# Reading the interface of a minibinder against a VPA1267 family protein

The starting design is a 72-residue minibinder that lays its second and third helices against a mostly helical surface of the target, a VPA1267 family protein from Pseudomonadota.

Target: MANGRQLSRENFETFLVWMASKSDQDFQSLESRGVLSRTKVSRECGFSKSSLDQNPHIKKALRTLESELRDRGVLPSLVKRS

Starting design: NSEFEILVKIAKKMLEALKKNDLDDDEALDILLRIVSELMKSRDPEMRKLAINLVSEYIEIRKEIEEKEKNQ

In silico complex, binder last:
């Protein structure tokens, strides 16, 4: 069995290739309630949602990606309006 | 433009440091993420190709390192 660091690294590599292959329109189709659906992302990357949610590098990458997509108007702002 | 040239230089230095075992694996992944994220801000499709190529080069270097460890 590969160690956890090796598996975590391999999943992050898969995620990065996936992320770089997507258009803004693709990301918009993955939007759910202001964020990218973790269920859809994990399905497209080919690993479990648990593996995606527990990977610190993927968590950081998704936060960065979502921030950039909001800055470009692809995802809606998370700021609550009053 | 010069921002992308700087990113390419950083990427080359990161890959060289990884080959020399002079870079922590987590630091290498963080640098890789930063560079890929910056490249994806561009609307130029060549920047996406560059990002995918960078990740592919990193993967090949990791495979070489792991293969060398197996053959020892």

Binder Leu29, Leu32, Met40, Ile52 and Val55 cover a nonpolar stretch that includes target Phe12, Leu16, Val17, Met19 and Ala20. Around it, binder Asp25 and Glu66 form salt bridges with target Arg9, and binder Asp30 pairs with target Lys60.

All structures and binding outcomes here are computed, not measured. Each variant is built on the best design so far, called the reference, and compared with it.

## 1. What does D30E/Y58F do?

Prediction: Predicted affinity is essentially unchanged, so the starting design remains the reference. On the binder, Glu30 keeps the salt bridge to target Lys60, and Phe58 rests against target Glu13 as tyrosine did, suggesting that the hydroxyl adds little.

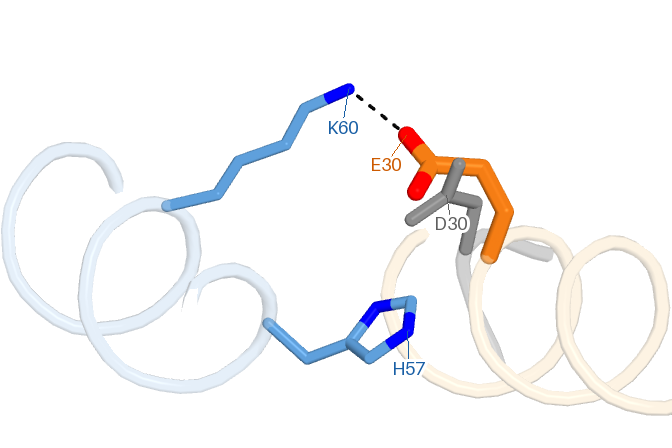
D30E beside target His57 and Lys60, with the old side chain gray, the new one orange and target residues blue. Throughout, dashed lines are the polar contacts of just the one model drawn; the text goes by what most predictions agree on, which may be fewer bonds.

## 2. How does E66D fare?

Prediction: Predicted affinity rises, and this variant becomes the reference. The shorter acid on binder helix 3 still pairs with target Arg9 and still lies near the like-charged target Glu10. Binder Asp25 loses its own bridge to Arg9, so the contacts do not explain the gain.

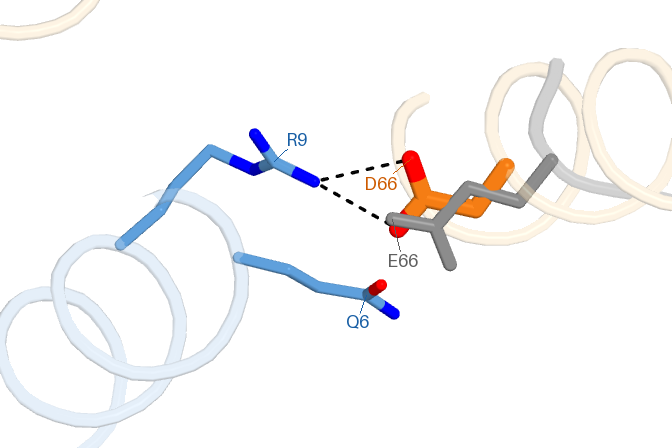
E66D with target Gln6 and Arg9.

## 3. What follows from D25A/L29N?

Prediction: The variant is predicted to bind far worse. Leu29, on binder helix 2, sits against target Arg9, Phe12 and His57, whereas asparagine keeps only Phe12. Binder position 25 merely grazes Arg9 either way. Lost nonpolar packing at 29 is the likelier cause, though the substitutions are not separated.

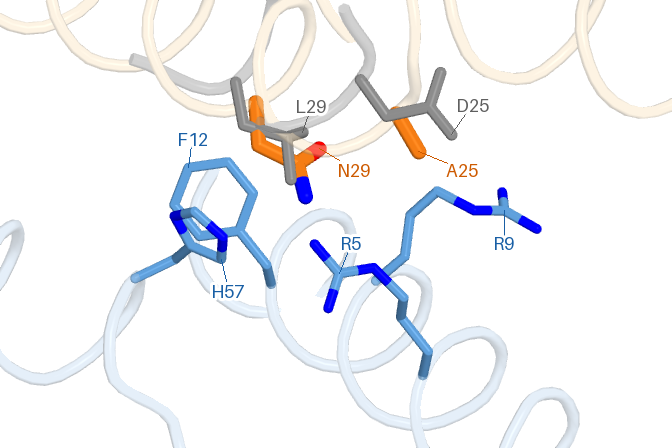
D25A/L29N with target Arg5, Arg9, Phe12 and His57.

## 4. What is the effect of S37H/R62F?

Prediction: The result is a large predicted loss. Binder Ser37 only brushes target Thr64, while histidine presses against target Met19, Leu65 and Glu68. Binder Phe62 stays on target Arg9 without arginine's like charge. However, binder Asp26, Leu29 and Leu32 each lose packing, so the new rings may disturb how helix 2 sits.

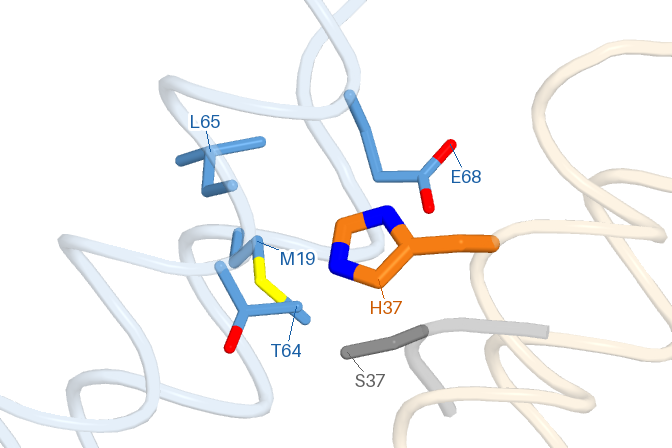
S37H with target Met19, Thr64, Leu65 and Glu68.

## 5. How does L29E/R43I compare?

Prediction: Predicted affinity falls sharply. Binder Glu29 touches target Phe12 and hydrogen-bonds to His57, but gives up leucine's packing on Arg9 and His57. In the binder's loop, Ile43 loses arginine's faint contact with target Asp24. Placing a charge beside Phe12 may be costly, although either substitution could contribute.

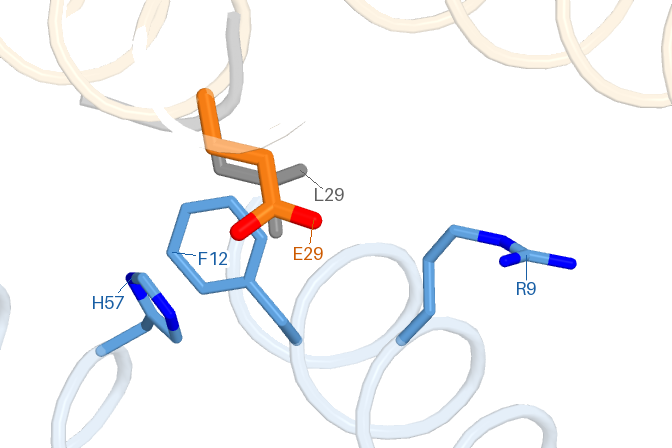
L29E with target Arg9, Phe12 and His57.

## 6. What happens with S37H/K41H?

Prediction: This is a far poorer predicted binder. In the reference, binder Ser37 skims target Thr64, and binder Lys41 forms a salt bridge with target Glu68. The variant cannot be placed reliably, so its contacts are unknown. Crowding at 37 and lost charge at 41 are both plausible causes.

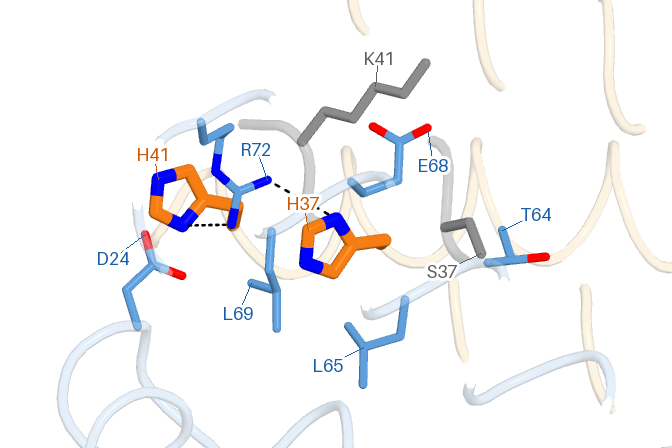
S37H/K41H with target Asp24, Thr64, Leu65, Glu68, Leu69 and Arg72.

## 7. What does I52A do?

Prediction: The variant is predicted to bind worse. Ile52, on binder helix 3, lies against target Ala20 and Ser21, while alanine scarcely reaches Ala20. These small target residues probably need a longer side chain opposite them.

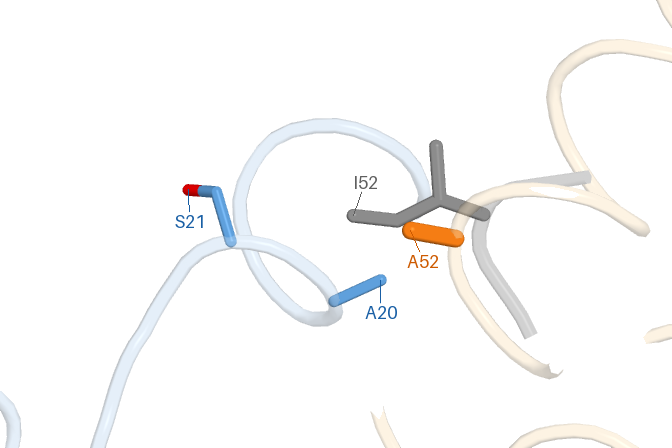
I52A with target Ala20 and Ser21.

## 8. How does R48E fare?

Prediction: Predicted affinity falls steeply. Binder Arg48 leans on target Ala20 and hydrogen-bonds to the backbone of target Lys22. Glutamate, shorter and unable to donate that bond, keeps only a trace of the Ala20 contact. A new bridge from binder Arg43 to target Asp24 evidently does not compensate.

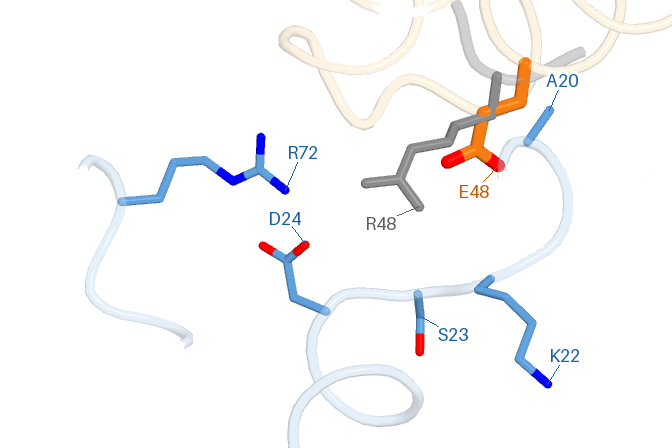
R48E with target Ala20, Lys22, Ser23, Asp24 and Arg72.

## 9. What follows from M40L/I52L?

Prediction: Predicted binding holds level, and the reference stays. Binder Leu40 keeps methionine's contacts with target Met19 and Ala20 but not Phe27. Binder Leu52 retains target Ala20 and trades Ser21 for Val17. New contacts from binder Arg43 to target Lys22 and Asp24 may offset lost packing.

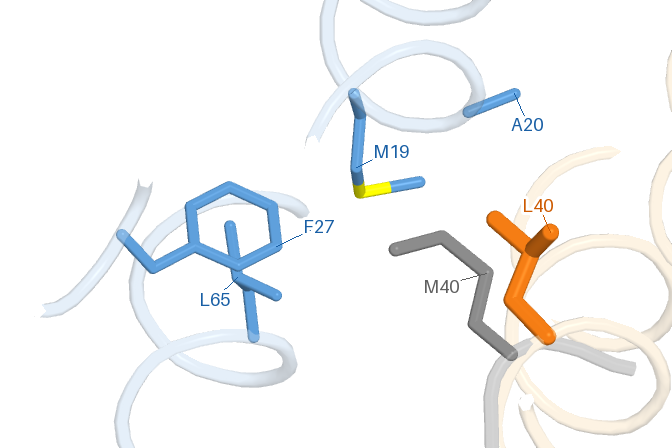
M40L with target Met19, Ala20, Phe27 and Leu65.

## 10. What is the effect of D25L/D26Q?

Prediction: The pair brings a predicted loss. Binder position 25 still hardly meets target Arg9, and binder Gln26 preserves the hydrogen bond to target His57. The cost may be indirect: binder Asp30 loses its bridge to target Lys60, and binder Leu29 slips off His57.

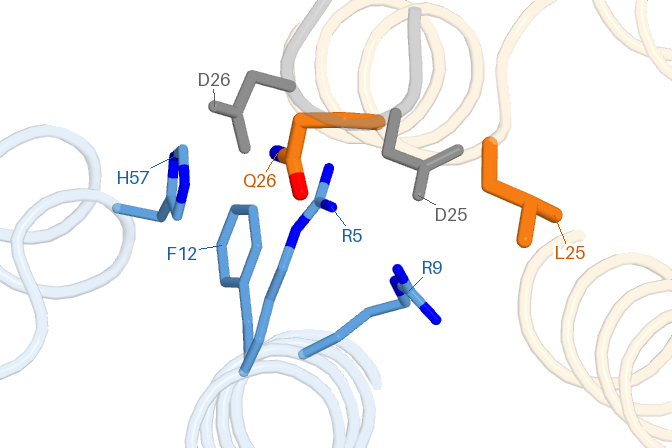
D25L/D26Q with target Arg5, Arg9, Phe12 and His57.

## 11. What happens with V36G?

Prediction: The variant is a much poorer predicted binder. Binder Val36 only lightly touches target Met19 and Ala20, yet glycine leaves no dependable model of the complex. Such light contact explains little; glycine may instead destabilize helix 2 or leave a cavity.

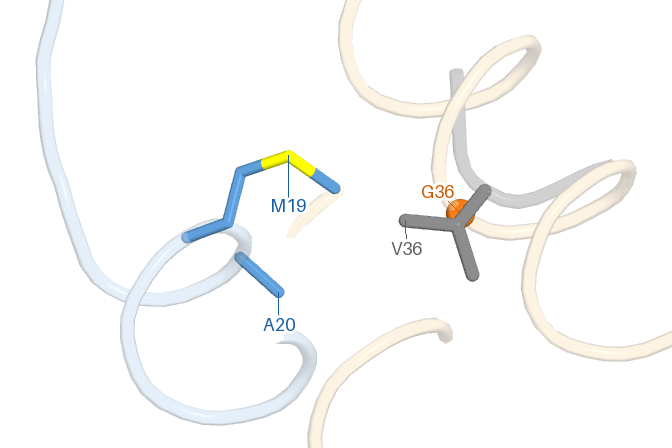
V36G with target Met19 and Ala20.

## 12. How does L32Q compare?

Prediction: A large predicted loss follows. Binder Gln32 meets target Leu16 just as leucine did, which points to chemistry rather than reach. A polar amide probably sheds water here without finding a hydrogen-bond partner in return.

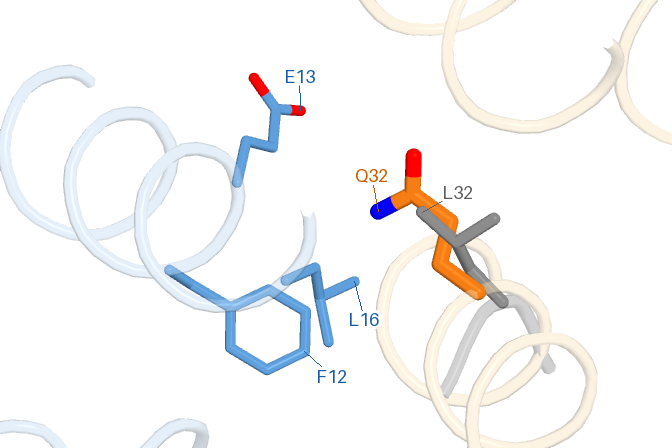
L32Q with target Phe12, Glu13 and Leu16.

## 13. What does L29M/I52K do?

Prediction: The variant is predicted to bind better and becomes the reference, carrying E66D with it. Binder Met29 keeps leucine's contacts with target Arg9, Phe12 and His57. Binder Lys52 holds target Ala20, presumably through its long carbon chain, but loses Ser21. Binder Asp25 also regains its bridge to Arg9, which may help. Neither substitution can be credited alone.

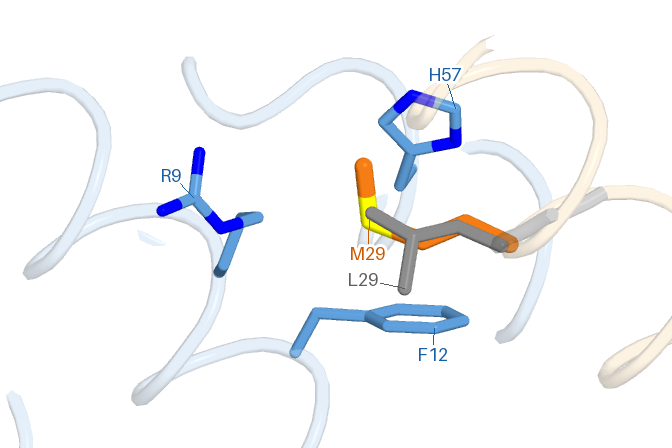
L29M with target Arg9, Phe12 and His57.

## 14. How does S56Y fare?

Prediction: Predicted affinity stays about the same, and the substitution is not kept. Ser56, on binder helix 3, has no consistent target partner. Tyrosine reaches target Val17, but the added contact appears to be worth little.

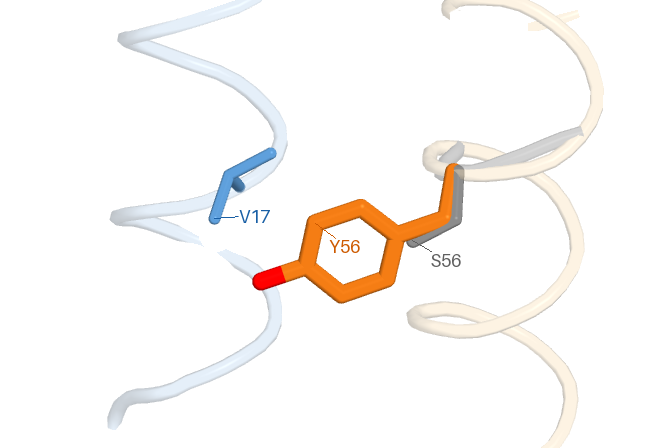
S56Y with target Val17.

## 15. What follows from L32V?

Prediction: There is no clear predicted gain or loss, so the reference keeps Leu32. Valine maintains the contact with target Leu16 and adds target Phe12. Set beside L32Q, this suggests that nonpolar character matters more here than exact size.

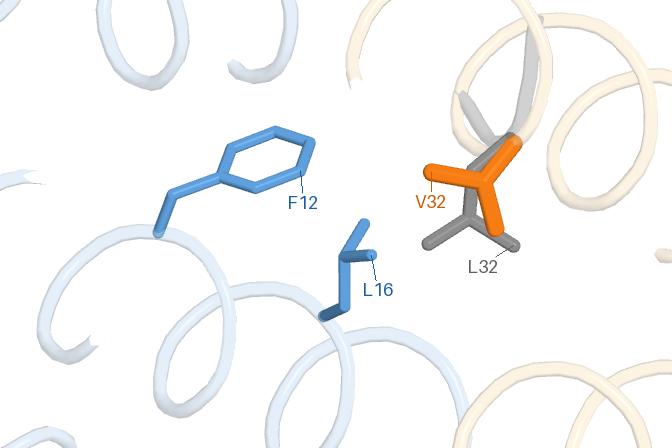
L32V with target Phe12 and Leu16.

## 16. What is the effect of S37T/R62D?

Prediction: Predicted affinity falls. Binder Thr37 settles against target Met19 and Thr64, where serine made only glancing contacts. Binder Asp62 replaces a like-charge encounter with target Arg9 by a salt bridge, but sits near the acidic target Glu13. That repulsion, or the added bulk at 37, may outweigh the bridge.

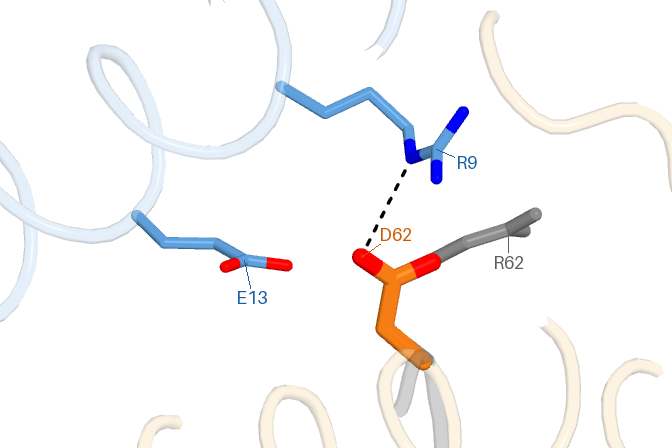
R62D with target Arg9 and Glu13.

## The final design and what the target wants

The best design carries L29M/I52K/E66D. It is predicted to bind far better than the start, and its interface is modelled with confidence.

Final design: NSEFEILVKIAKKMLEALKKNDLDDDEAMDILLRIVSELMKSRDPEMRKLAKNLVSEYIEIRKEIDEKEKNQ

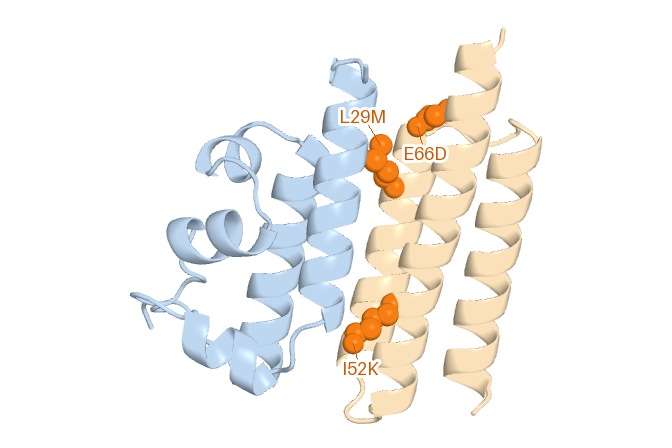
The final complex, with the target pale blue, the binder pale orange and the side chains of L29M/I52K/E66D as orange spheres.

The predictions favor a nonpolar face on binder helix 2: methionine or leucine at 29 against target Phe12 and His57, leucine or valine at 32 against target Leu16, valine at 36, and methionine or leucine at 40 against target Met19 and Ala20. On helix 3, they favor arginine at 48 to reach the target's Lys22 backbone, and a side chain at 52 long enough to cover target Ala20.

Around this center, the favored design sets binder Asp25 and Asp66 against target Arg9, and binder Asp26 and Asp30 against target His57 and Lys60. The predictions argue against glutamine at binder position 32, glycine at 36, glutamate at 48 and alanine at 52. On the weaker evidence of paired substitutions, they also disfavor polar residues at 29, larger residues at 37 and replacing binder Arg62.